Student: A histidine sits in a long loop of our target, a Costars family protein from flowering plants, with acidic and hydrophobic residues nearby. How does an antibody Fv fit around it?

Target: MNVEEEVGKLKEEIQRLGQQQPDGSYKVKFGVLFNDDRCANIFEALVGTLRAAKKRKFVTYDGELLLQGVHDNVEITLLPPVVAAA

Starting Fv: VH: DVHLQESGPGLVKPSQSLSLTCYVTGYSITRRYVWTWIRQFPGNKLEWMGYISFSGIIDYNPSLKNRISITRDTSKNQFFLKLNSVTAEDTASYYCAATRSGGESLIEYWGQGTTLTVSS VL: QIVLTQSPAIMSASPGEKVTLTCSASSTSLSQFLYWYQQKPGSSPKLWIYSASNLASGVPARFSGSGSGTSYSLTISSLEAEDGASYFCHQHRDLPFTFGGGTKLEIK

In silico complex, binder last:
Amino acid sequence: MNVEEEVGKLKEEIQRLGQQQPDGSYKVKFGVLFNDDRCANIFEALVGTLRAAKKRKFVTYDGELLLQGVHDNVEITLLPPVVAAA
Amino acid sequence: DVHLQESGPGLVKPSQSLSLTCYVTGYSITRRYVWTWIRQFPGNKLEWMGYISFSGIIDYNPSLKNRISITRDTSKNQFFLKLNSVTAEDTASYYCAATRSGGESLIEYWGQGTTLTVSS
Amino acid sequence: QIVLTQSPAIMSASPGEKVTLTCSASSTSLSQFLYWYQQKPGSSPKLWIYSASNLASGVPARFSGSGSGTSYSLTISSLEAEDGASYFCHQHRDLPFTFGGGTKLEIK
Repeated sequence: MNVEEEVGKLKEEIQRLGQQQPDGSYKVKFGVLFNDDRCANIFEALVGTLRAAKKRKFVTYDGELLLQGVHDNVEITLLPPVVAAA
Repeated sequence: DVHLQESGPGLVKPSQSLSLTCYVTGYSITRRYVWTWIRQFPGNKLEWMGYISFSGIIDYNPSLKNRISITRDTSKNQFFLKLNSVTAEDTASYYCAATRSGGESLIEYWGQGTTLTVSS
Repeated sequence: QIVLTQSPAIMSASPGEKVTLTCSASSTSLSQFLYWYQQKPGSSPKLWIYSASNLASGVPARFSGSGSGTSYSLTISSLEAEDGASYFCHQHRDLPFTFGGGTKLEIK
């Protein structure tokens, strides 16, 4: 699976597992993504996919190389789609 | 338990490249560790140099970008540091280290270190 | 880059005393990305505390870590002779990952 495909699936999984915010963003903890069985089957390297999504500005979170068990409480924010200014 | 041992030339002339090998035993470098190089200067200052993860993610210290290369040979269970265009300021003890999650804990091992001197 | 400042640079204390070492980050909350290392003369550093407050395996219970935001501490509740070492804080939040200058703890 290529990086673009994995980033697209990551958006879907954050929406499934996360909580929608008033601004249309979604928030989910890293540990929730990492420990989810469906995510484990989709992503070969979740941390790499998260970093690619962060570089592409689809998500934000503190840190770079997140480690399961240690950084489980780091919050991943899926940014809302860009909308045209009114 | 993971055991790491650094090996290198000990002495390198200015403007040449240094090459170090980390020999890893007790665990496969393709498993869930992050494989890191750190150096310690005279005066004990520590500098993180870069890593290669089990999945092949690489990050380098920007101060060393364009001079540093970290690679691995999974068949030999070894990973490597190459630093080009060295100067006396690269004189240090060089360590390799391995870090992983152990579930709810962090597990980390360091090699014993090897001293590298840059001198003519 | 995130600069970590450790104070004091050198500390002396007697067995049985409570000892507190500090680490300050220049600008950014570190939270779970703050680590502590112990290094004895002639040895490599060892991971001692991770995520600000969690003891690494084998670390005696007299050690504790605390702090939030930009301010962190390593505390030894009752100093023992084997605790003489240099202690370094380390941040793994932003590239480049950095170490503090260290505190050398000397046993009287």

Tutor: Every structure and binding effect here is predicted, not measured. Numbering runs sequentially along each chain. Antibody residues are marked heavy or light; the rest, like that histidine, His71, are the target's.

Student: The first candidate has heavy Tyr51→Leu, light Tyr50→His and light Phe97→Val. Heavy Tyr51 hydrogen-bonds to Arg51 and rests on Leu65, light Tyr50 meets Val70, and light Phe97 meets Glu64. True or false: predicted affinity rises.

Tutor: False; it falls, and no reliable pose emerges. Shrinking these aromatic side chains together may remove too much contact surface.

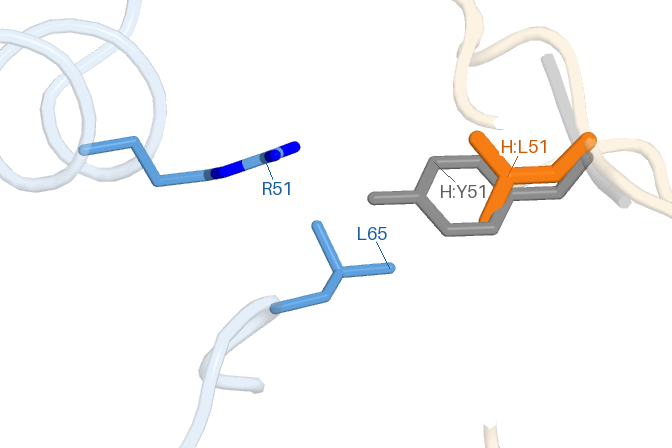
Heavy Tyr51→Leu, overlaid on the earlier pose near Arg51 and Leu65, with the old side chain gray, the new orange and target residues blue. Dashes in these pictures mark polar contacts in a single prediction; the text counts only contacts that most of the models share.

Student: Next come light Phe33→Tyr, Tyr35→Asn and Arg93→His. Light Phe33 nestles among Asp62, Gly63, Leu66, His71 and Val74; light Tyr35 grazes Leu67, Val70 and His71; light Arg93 forms a salt bridge with Asp62. Is binding predicted to strengthen or weaken?

Tutor: To weaken. The placement becomes uncertain, so I cannot assign blame, though mostly neutral histidine is a poor stand-in for arginine's charge.

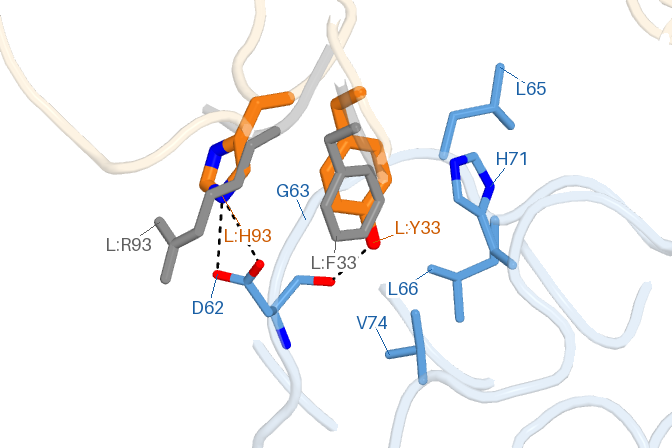
Light Phe33→Tyr and Arg93→His beside Asp62, Gly63, Leu66, His71 and Val74.

Student: What happens with heavy Ser105→Pro and light Arg93→Tyr? The serine skims Val70, and the arginine pairs with Asp62.

Tutor: Binding likely goes down, with no dependable pose. Tyrosine removes the charge pairing, and proline may constrain CDR-H3.

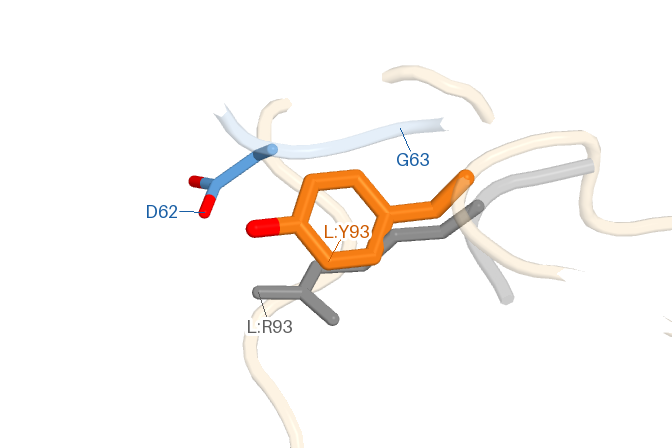
Light Arg93→Tyr, overlaid on the earlier pose near Asp62 and Gly63.

Student: Is the binder improved by heavy Ser101→Gly with light Tyr50→Asn and Arg93→Asn? The serine hydrogen-bonds to Gln68, the tyrosine lies against Val70, and the arginine holds Asp62.

Tutor: It appears not; predicted binding worsens and the pose is unresolved. Each substitution strips a contacting group, so any could contribute.

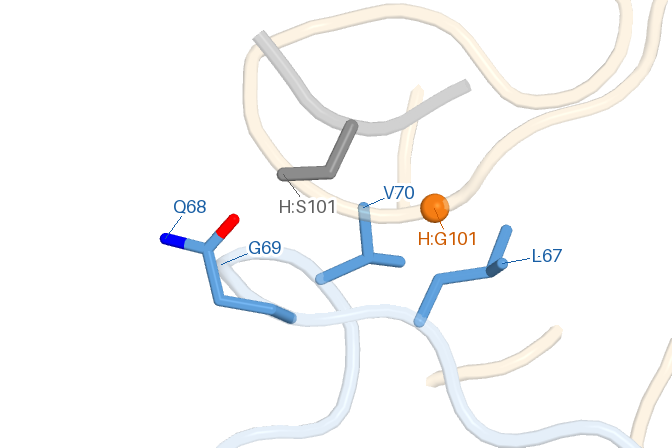
Heavy Ser101→Gly, overlaid on the earlier pose along Leu67, Gln68, Gly69 and Val70.

Student: Light His92, in CDR-L3, has no lasting target contact. Does light His92→Asp leave binding better or worse than the best design so far, still the starting one?

Tutor: Far better, by prediction, and we keep it. The aspartate only brushes Glu64 and His71, too little to explain so large a gain. A carboxylate could suit His71 as a hydrogen-bond acceptor.

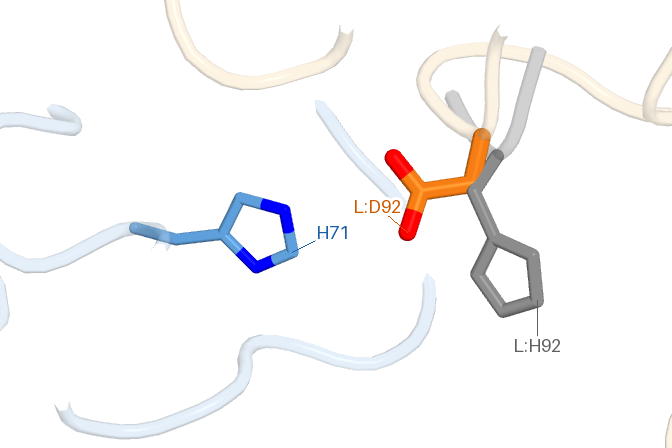
Light His92→Asp near His71.

Student: Heavy Ser55→Asp, Arg100→Val and Gly102→Ser all replace residues without stable target contacts. True or false: they raise predicted affinity.

Tutor: True, and all are carried forward. Heavy Asp55 settles against Ala45, while the other two remain out of contact. Heavy Tyr33 now meets Leu67, and light Asp92 hydrogen-bonds to His71. The loops may sit better, but no single substitution can take the credit.

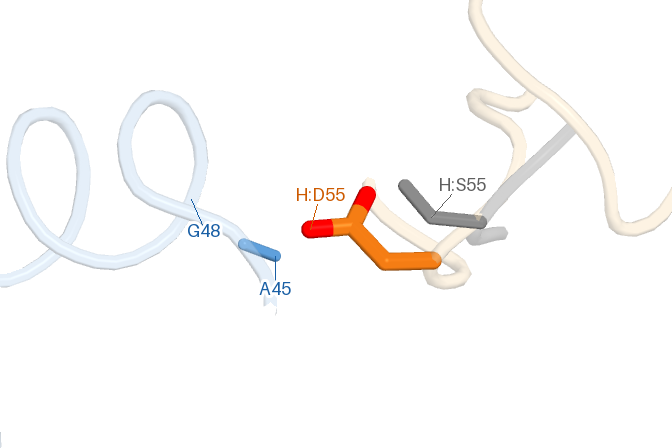
Heavy Ser55→Asp beside Ala45 and Gly48.

Student: Light Tyr35 now presses on Val70 and hydrogen-bonds to His71. Should light Tyr35→His strengthen or weaken binding?

Tutor: It is predicted to weaken it sharply. Histidine only grazes those residues, and heavy Tyr33 leaves Leu67. The shorter side chain probably cannot reach where tyrosine's ring and hydroxyl do.

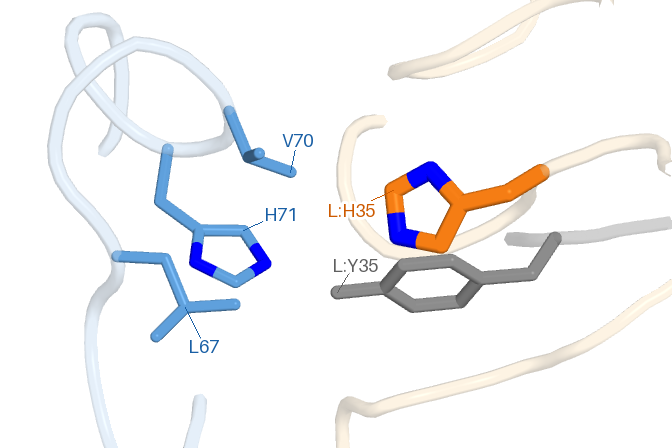
Light Tyr35→His near Leu67, Val70 and His71.

Student: What happens with light Arg93→Tyr alone, replacing the salt-bridge partner of Asp62?

Tutor: Binding likely drops. Tyrosine still touches Asp62 and hydrogen-bonds to it, but light Asp92 loses its bond to His71, and light Asp94 comes near the similarly charged Glu64. This acidic patch seems to need a positive partner.

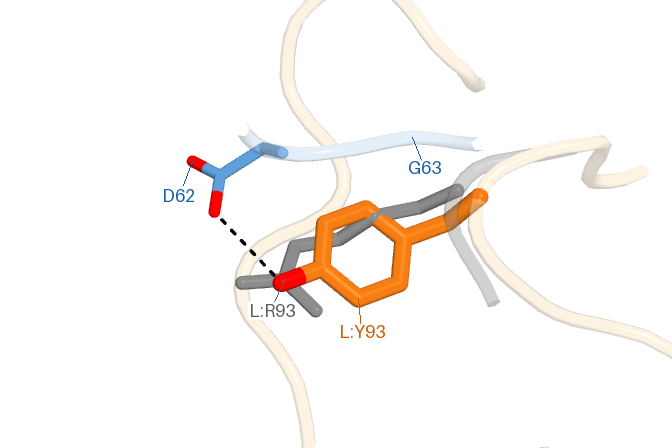
Light Arg93→Tyr beside Asp62 and Gly63.

Student: Do heavy Tyr51→Glu, heavy Ile57→Gln and light Asn54→Tyr improve the binder? The tyrosine contacts Arg51 and Leu65, the isoleucine leans on Arg51, and the asparagine has no regular partner.

Tutor: Apparently not; predicted binding is far worse. The pose shifts. Heavy Glu51 forms salt bridges with Arg51 and Lys55 but lies near Glu64, heavy Gln57 meets Lys55 and Arg56, and light Tyr54 reaches Leu67 and Val70. Heavy-chain packing on Leu65, Leu67 and Ala45 is lost, and the new contacts seem not to compensate.

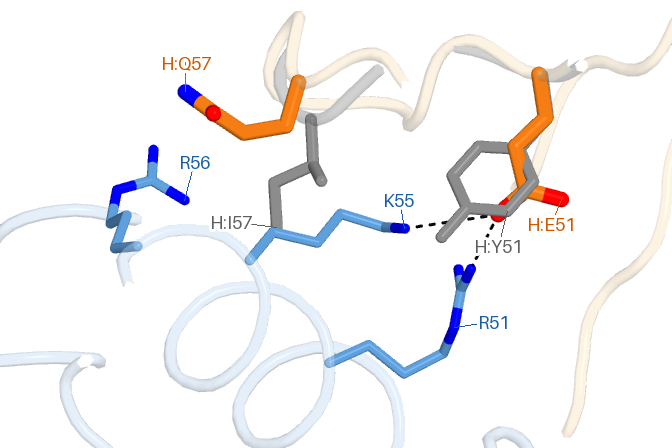
Heavy Tyr51→Glu and Ile57→Gln near Arg51, Lys55 and Arg56, with the old binder overlaid on the new pose.

Student: Take heavy Tyr33→Phe with light Tyr35→Met and Leu95→Tyr. The old residues touch, respectively, Leu67, Val70 with His71, and Glu64. Better or worse than the best design so far?

Tutor: Much worse, as modelled. Heavy Phe33 loses contact, light Met35 only skims Val70, and light Tyr95 stays against Glu64. Heavy Tyr51 and Ile57 also lose interactions with Arg51. Methionine's inability to supply the hydroxyl for His71 is one plausible cause.

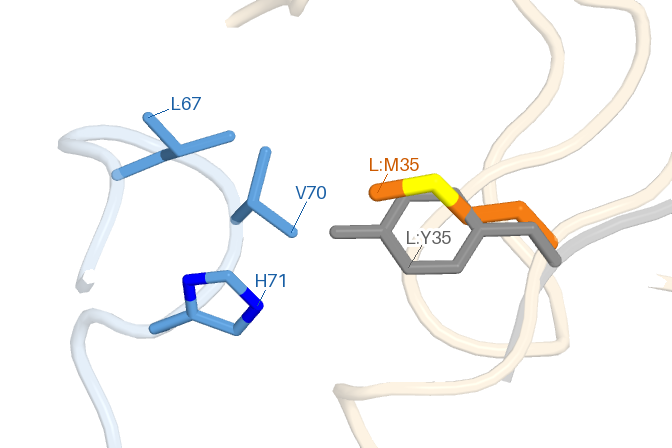
Light Tyr35→Met near Leu67, Val70 and His71.

Student: Light Arg93→Ser and Phe97→Ile replace residues contacting Asp62 and Glu64, respectively. True or false: predicted affinity goes up.

Tutor: False; it falls steeply. The serine just brushes Gly63 and Glu64, the isoleucine makes no lasting contact, and light Gln32 lets go of His71 and Asn73. Both replacements may be too short, and serine is uncharged.

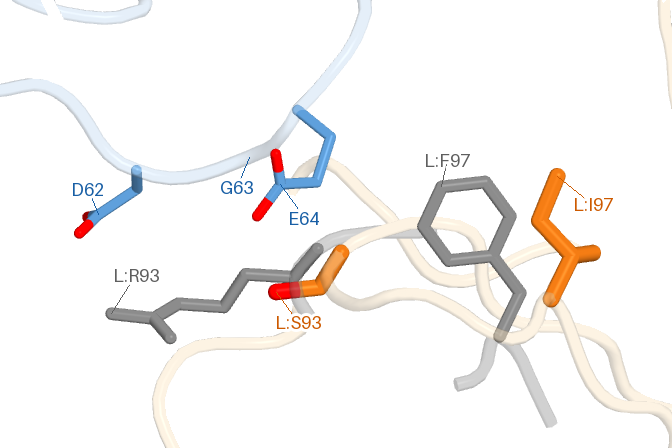
Light Arg93→Ser and Phe97→Ile near Asp62, Gly63 and Glu64.

Student: Now heavy Arg32→Lys with light Asn54→Thr and Leu95→Phe. The arginine rests on Phe34, the asparagine is out of contact, and the leucine meets Glu64. Stronger or weaker?

Tutor: Neither; predicted binding stays about the same, so these are not kept. The lysine grazes Phe34, the threonine stays clear, and the phenylalanine still covers Glu64. These positions seem to tolerate similar chemistry.

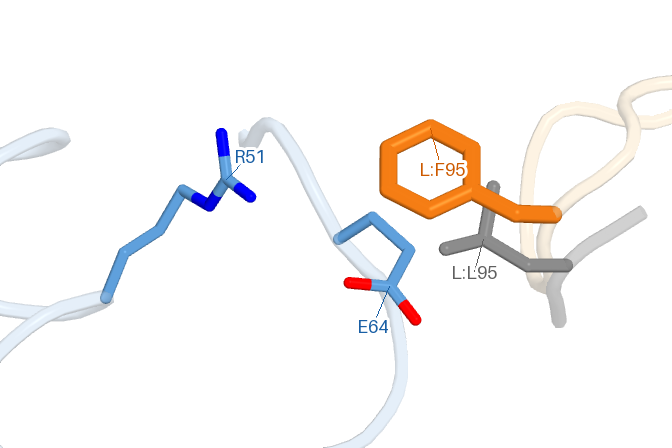
Light Leu95→Phe near Arg51 and Glu64.

Student: What happens with light Phe33→Leu and Arg93→Glu? The ring sits among Asp62, Gly63, Leu66, His71 and Val74, and the arginine pairs with Asp62.

Tutor: Binding likely falls a long way, and no trustworthy pose remains. Glutamate would repel Asp62, and leucine may underfill the ring's space.

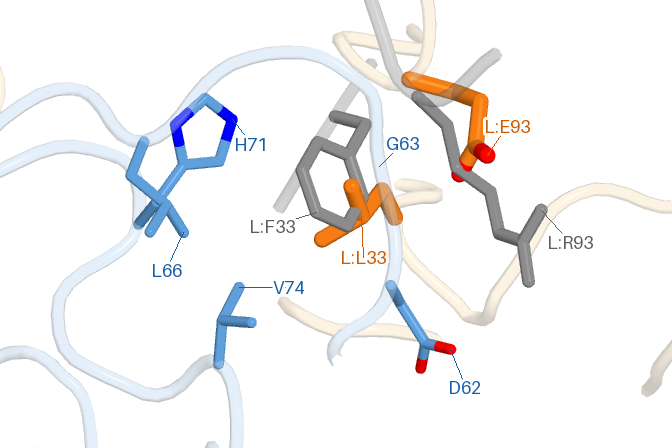
Light Phe33→Leu and Arg93→Glu near Asp62, Gly63, Leu66, His71 and Val74.

Student: Is the binder improved by light Phe33→Met and Tyr35→Leu? Both rings contact His71, with Leu66 among the first's other partners and Val70 against the second.

Tutor: It appears not; predicted binding worsens greatly. Methionine keeps Asp62, Gly63 and Val74 but loses Leu66 and His71, and leucine loses contact altogether. Light Ser31 gains a hydrogen bond to Asp62, yet light Gln32 releases His71 and Asn73. Hydrophobicity alone seems not to replace the rings' shape.

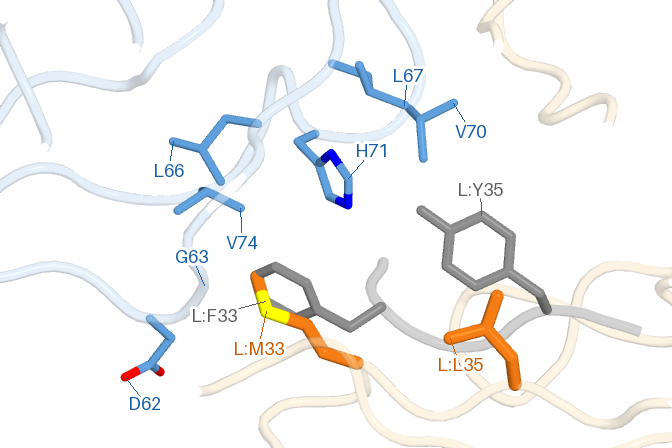
Light Phe33→Met and Tyr35→Leu near Asp62, Leu66, Val70, His71 and Val74.

Student: Consider heavy Ser105→Gly and light Phe97→Tyr. The serine now has no consistent contact, and the phenylalanine lies on Glu64. Better or worse than the best design so far?

Tutor: Better, by prediction, and both stay. The glycine skims Gln68 and Gly69, the tyrosine grazes Glu64 and Leu65, and heavy Tyr33 leaves Leu67. Those contacts do not explain the gain; perhaps glycine lets CDR-H3 settle more easily.

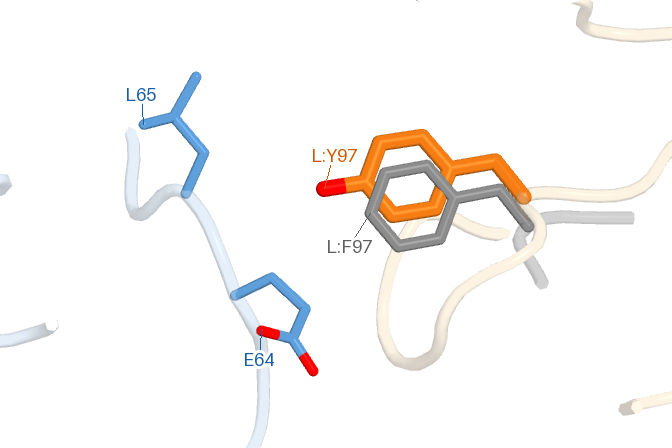
Light Phe97→Tyr near Glu64 and Leu65.

Student: Light Phe33 still contacts Asp62, Gly63, Leu66, His71 and Val74. True or false: light Phe33→Tyr alone boosts predicted affinity.

Tutor: False; it drops sharply. Tyrosine gains a hydrogen bond to Asp62's backbone but loses Leu66, and light Gln32 loses its bond to Asn73's backbone. The hydroxyl may nudge the ring out of a snug fit.

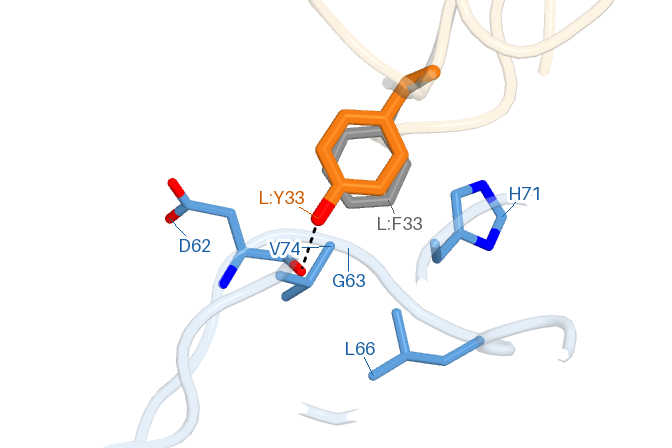
Light Phe33→Tyr among Asp62, Gly63, Leu66, His71 and Val74.

Student: Which design comes out best?

Tutor: The one combining heavy Ser55→Asp, Arg100→Val, Gly102→Ser and Ser105→Gly with light His92→Asp and Phe97→Tyr. It is predicted to bind far better than the start, with a confidently modelled interface.

Final Fv: VH: DVHLQESGPGLVKPSQSLSLTCYVTGYSITRRYVWTWIRQFPGNKLEWMGYISFDGIIDYNPSLKNRISITRDTSKNQFFLKLNSVTAEDTASYYCAATVSSGEGLIEYWGQGTTLTVSS VL: QIVLTQSPAIMSASPGEKVTLTCSASSTSLSQFLYWYQQKPGSSPKLWIYSASNLASGVPARFSGSGSGTSYSLTISSLEAEDGASYFCHQDRDLPYTFGGGTKLEIK

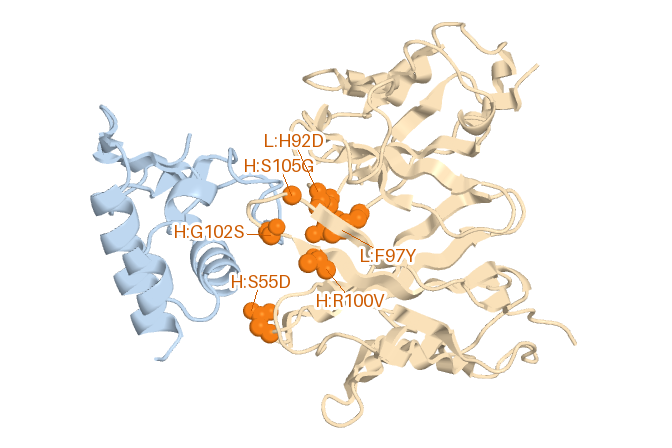
The final complex, with the target pale blue, the binder pale orange and side chains that differ from the start as orange spheres.

Student: So what does this target want from a binder?

Tutor: The predictions favor a close fit around the loop from Asp62 to Val74. That means phenylalanine at light 33 against Leu66 and His71, tyrosine at light 35 reaching Val70 and His71, aspartate at light 92 accepting a hydrogen bond from His71, and positively charged arginine at light 93 for Asp62. Light Gln32 and Ser51 and heavy Ser101 hydrogen-bond to the loop's backbone, while light Tyr50 and heavy Leu106 cover Val70. Heavy Tyr51, Ile57 and Asp59 surround Arg51, with the tyrosine also resting on Leu65, though their individual importance is untested.

The gains come from positions with little or modest initial contact. The predictions argue against shrinking the central rings, adding a hydroxyl at light 33, removing the charge at light 93, or trading established packing for new polar contacts.